User: The target is a SnoaL-like domain-containing protein from Myroides: MSNLELGKQQVIDFHINIQTWFNGTASNKEVLYKAIVNTFDPSFKMTNGDGNSVSYDAFTQWLPTVYGKFPTRQVEVKELKGYATFSHIIVEYIEIQQTEGIRTERESSAVFTLKDQQAIWYNLIERWV

The starting minibinder is: VTFDERLSQLSQPRSRVILHLIDEGDPDAEEFVEQFKREFAKKPAPRTERELRVLEEALRANR

How does it sit?

Model: It has no reliably predicted position on the target, so its contacts are unknown. Every structure and binding effect here comes from computation rather than experiment.

User: I only have budget for variants that improve binding. Does S11Q/P13R/E24Y, in a binder loop and helix 2, qualify?

Model: It doesn't; predicted binding goes down. The binder stays unplaced, and no single substitution can be blamed.

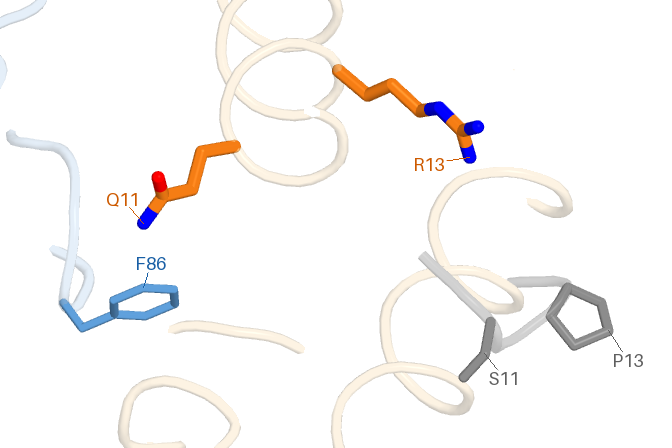
S11Q and P13R near target F86, with the old binder overlaid on the new pose; old side chains are gray, new ones orange and target residues blue. The close-ups each come from a single predicted structure, whose polar contacts are dashed; the text counts only contacts that most of the models share.

User: Can I order R14F/L21A/F32Y, in helices 2 and 3, without worrying about losing binding?

Model: No, binding is predicted to drop. Two hydrophobic side chains shrink or gain polarity, but the pose is too uncertain to say whether that matters.

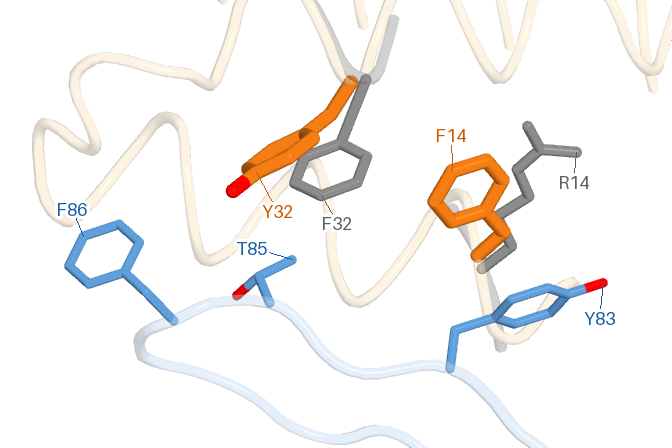
R14F and F32Y, overlaid on the old binder, near target Y83, T85 and F86.

User: Where does R14F/E24D/F32Y, which leaves L21 alone and shortens an acid, land relative to the start?

Model: Below it in predicted binding, again without a settled pose. The shared R14F/F32Y pair is suspect, though never tested alone.

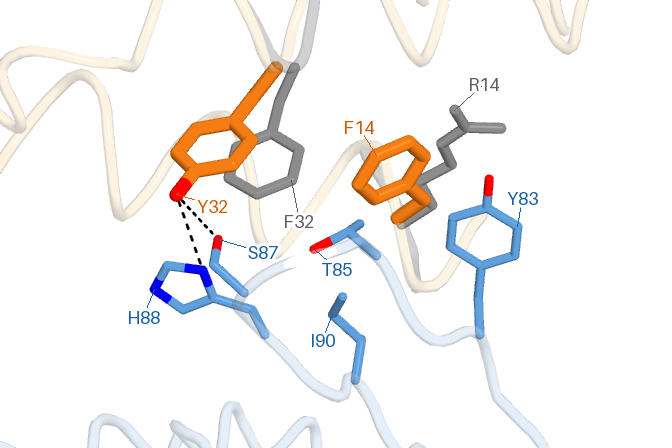
R14F and F32Y, overlaid, near target Y83, T85, H88 and I90.

User: What happens if we go with S11R/R14Y/F32Q?

Model: Modelled binding gets weaker, and placement stays uncertain. Every variant replacing R14 and F32 loses ground, so at least one of them may matter.

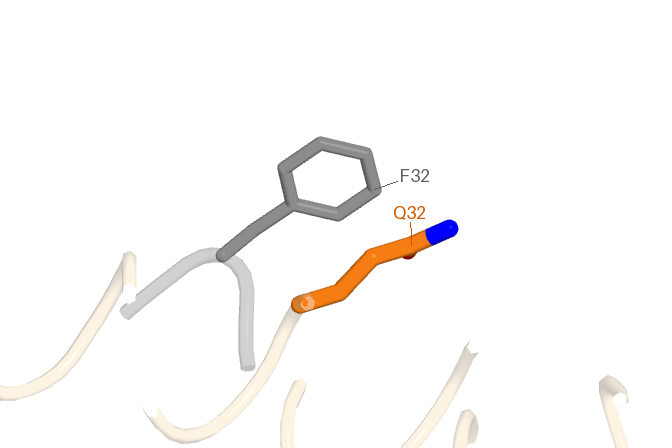
F32Q, overlaid, with no target residue close enough to draw.

User: Does E31D, in helix 3, earn a place in my budget?

Model: It doesn't; computed binding falls. Aspartate keeps the charge but reaches less far and favors helices less, a possible cause that no contacts confirm.

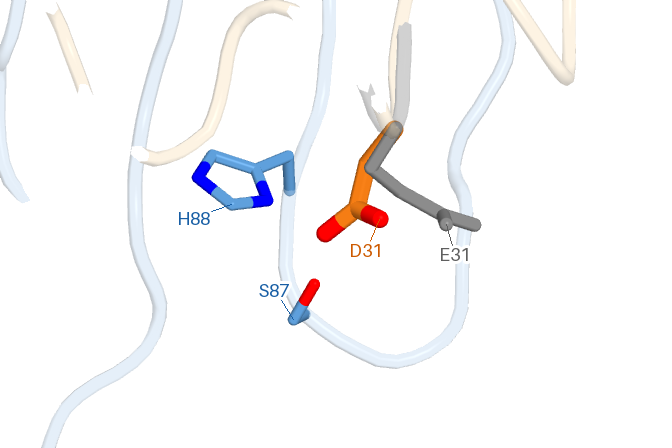
E31D, overlaid, near target S87 and H88.

User: Is P13A/E24Y/E39Y, spanning helices 2 and 3, safe to order?

Model: No, the prediction is weaker binding. A proline and two acids go together, and no dependable pose separates their effects.

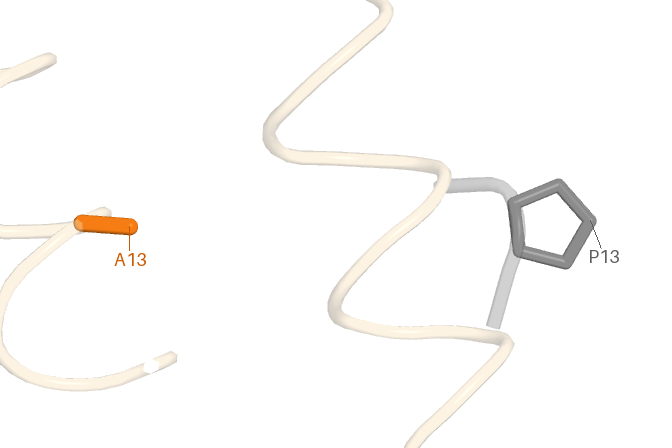
P13A, overlaid, with no target residue in range.

User: Where does Q35M, in helix 3, land?

Model: On par with the start, as modelled. Trading an amide for a hydrophobic chain leaves the binder unanchored.

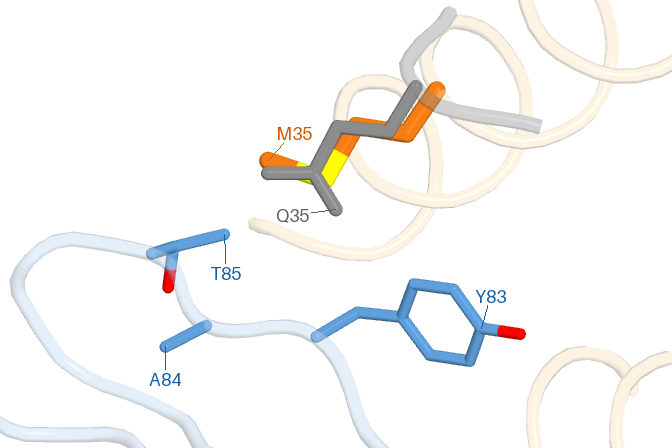
Q35M near target Y83, A84 and T85.

User: What happens with R16Y, in helix 2?

Model: Nothing really; predicted binding is roughly unchanged. An aromatic ring replaces a positive charge without settling the pose.

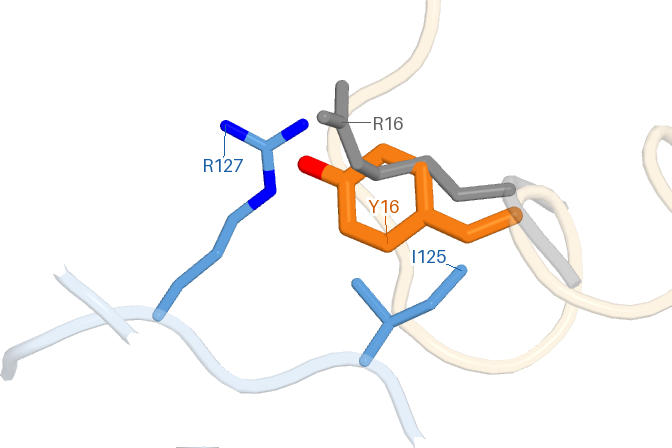
R16Y near target I125 and R127.

User: Does P13E by itself qualify as an improvement?

Model: It doesn't; expected binding goes down, with no clear pose. Proline restricts the backbone and suits a helix's first turn, so that rigidity may be missed.

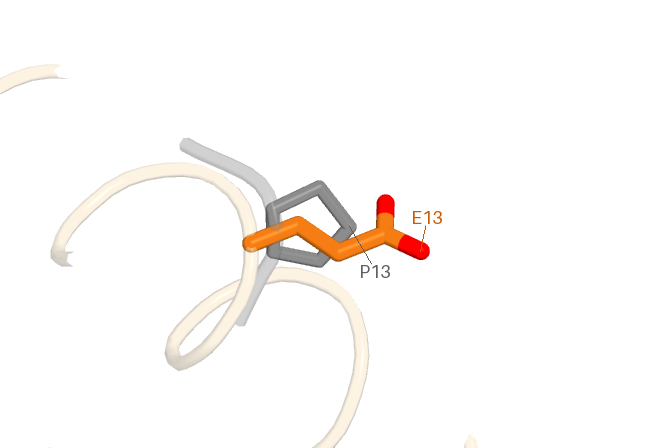
P13E, overlaid, with no target residue nearby.

User: Can I order Q35D without losing binding?

Model: Yes, predicted binding holds steady. Neither methionine nor aspartate matters much here while the binder lacks a firm position.

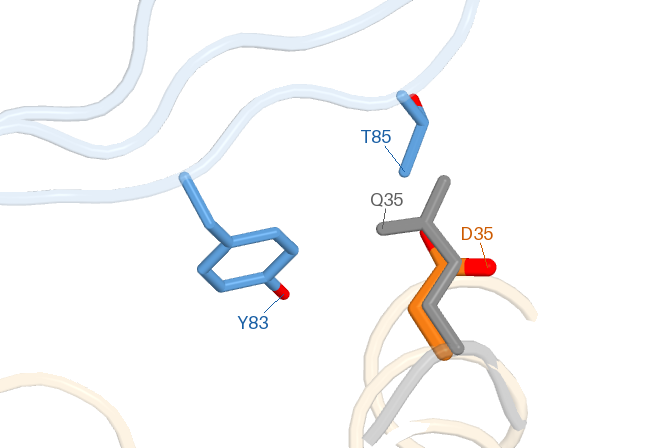
Q35D, overlaid, near target Y83 and T85.

User: Where does E24W land?

Model: Below the start in the predictions. Every variant replacing E24 fares worse, even with aspartate, but only this one isolates the position, and the uncertain pose offers no reason. Nothing so far is carried forward.

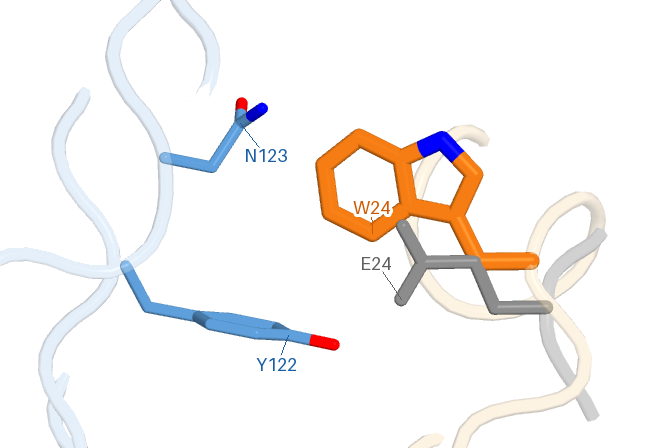
E24W near target Y122 and N123.

User: What happens if we go with Q12K, in the loop before helix 2?

Model: Predicted binding improves, and this becomes the working design. The binder now has a defined pose, yet K12 only grazes target R127. That brush between positive residues doesn't explain the gain, so the effect may be indirect.

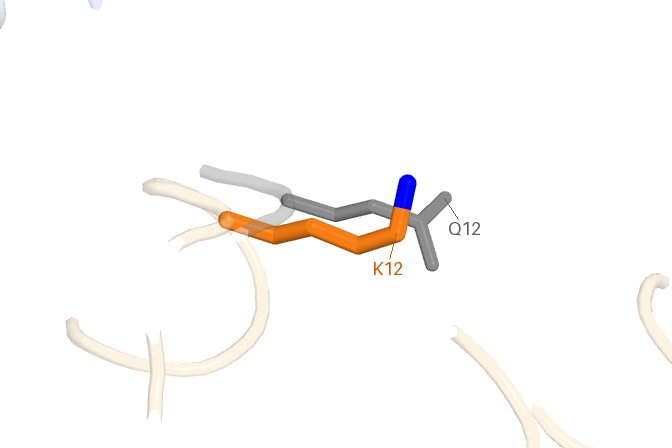
Q12K, with no target residue close enough to draw.

User: Does adding H20F/E39D/R53A qualify for my budget?

Model: In the working design, H20 in helix 2 lightly touches target N123 and I125. E39 in helix 3 forms a salt bridge with target K81 and packs against Y83, while R53 in helix 4 has no stable contact.

It qualifies; predicted binding rises sharply, and all three are carried forward. F20 rests against target Y122 and N123. D39 gives up the salt bridge but hydrogen-bonds to Y83 while still packing there, and A53 makes no lasting contact.

Nearby, binder P13 gains packing against target E92 and trades packing on S109 for a backbone hydrogen bond to it. R14 gains a backbone hydrogen bond to E92. The binder loses S11's backbone bond to target R127 and I18's packing on I90. A more hydrophobic ring and a shorter acid plausibly seat the helices better, but no substitution can take sole credit.

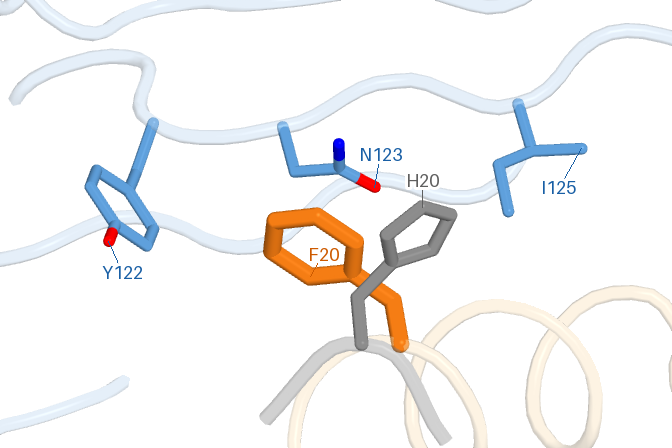
H20F with target Y122, N123 and I125.

User: Can I order R38A/A45S/R47E on top without losing binding?

Model: These sit in helix 3, the following loop and helix 4, and none steadily touches the target. But no, binding is predicted to drop, so they are left out.

The new residues make no stable contacts either. However, binder R14 loses its salt bridge to target E92 and moves away from K81, and Q35 stops packing on Y83. Removing two arginines and adding an acid may shift the binder's charge balance or fold.

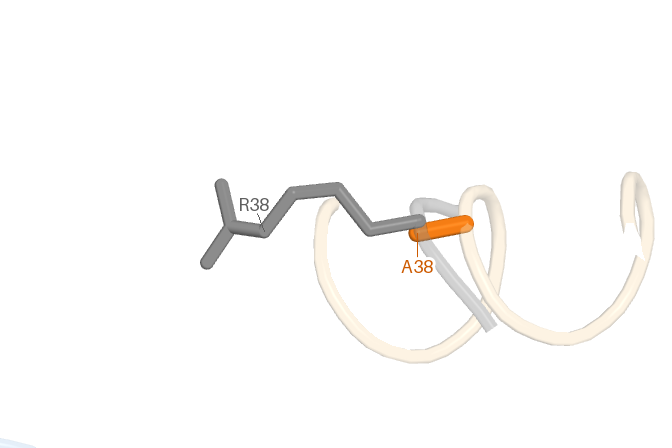
R38A, with no target residue in range.

User: Where does F36L/R38A/K43H land relative to the working design?

Model: F36 in helix 3 packs against target Y83, while R38 and the loop residue K43 have no steady contacts. The variant lands far below in predicted binding and is dropped.

None of the new residues holds the target. Binder P13's packing and R14's salt bridge with target E92 both go, although S11 regains its bond to R127. Leucine may be too small to replace the ring against Y83, but the accompanying substitutions could contribute.

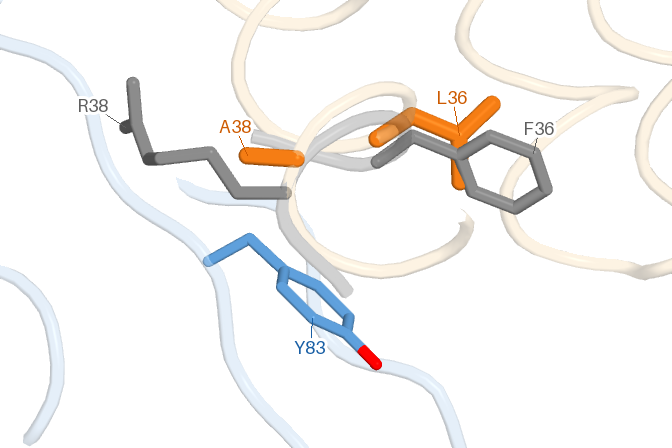
F36L and R38A with target Y83.

User: What happens if we go with P13K?

Model: P13 packs against target E92 and E107, and its backbone hydrogen-bonds to S109. With lysine, modelled binding gets much weaker, so proline stays.

K13 still packs against both acids but forms no salt bridge and loses the S109 bond. Neighboring R14 loses its hydrogen bond to target Y83 and its packing on E92. Since glutamate also hurts here, proline's shape probably matters more than charge.

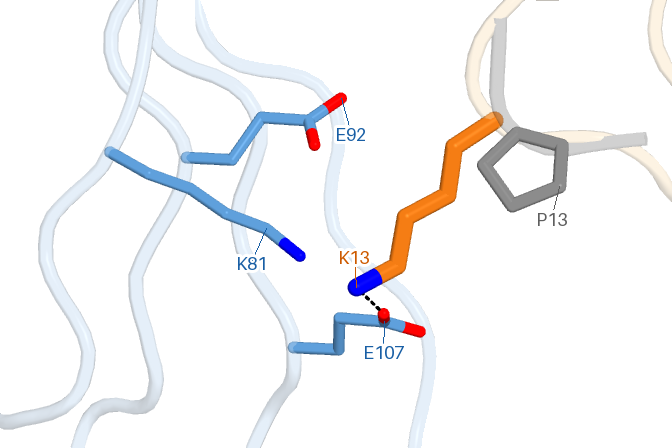
P13K with target K81, E92 and E107.

User: Which design comes out best?

Model: Q12K/H20F/E39D/R53A, with a confidently modelled interface and far better predicted binding than the start: VTFDERLSQLSKPRSRVILFLIDEGDPDAEEFVEQFKRDFAKKPAPRTERELAVLEEALRANR

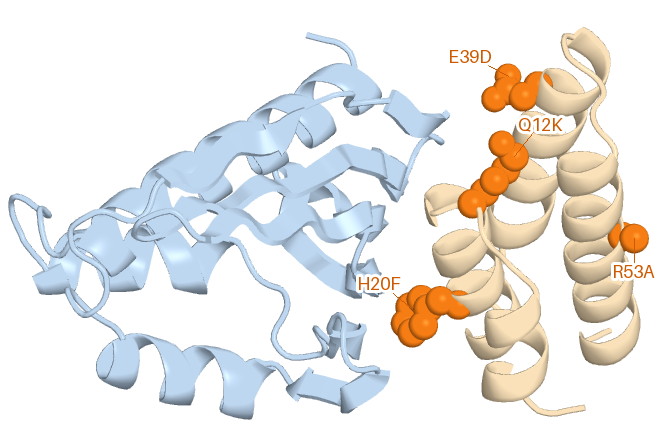
The final complex, with the target pale blue, the binder pale orange and the substituted side chains as orange spheres.

User: What does this target want from a binder?

Model: The predictions favor helices 2 and 3 lying against the target's strands. Helix 2 is best served by rigid P13 beside target E92, E107 and S109, and by R14, which pairs with E92 and hydrogen-bonds to Y83. Hydrophobic V17 covers target I90, V111 and I125, helped by L21 on V111, while aromatic F20 and acidic E24 meet Y122.

Target Y83 gathers binder I18, F32, Q35, F36 and D39, suggesting a need for hydrophobic and aromatic packing with a short acid alongside. F32 also reaches target H88 and I90. At the edge, binder D26 and D28 hydrogen-bond to H88, and D28 also to T85 and S87. Several of these preferences rest on modelled contacts alone.

The predictions favor keeping K12 and argue against replacing P13, putting tryptophan at 24 or shortening E31. Less directly, they discourage changing R14, F32 or F36, or stripping positive charges just because they don't touch the target.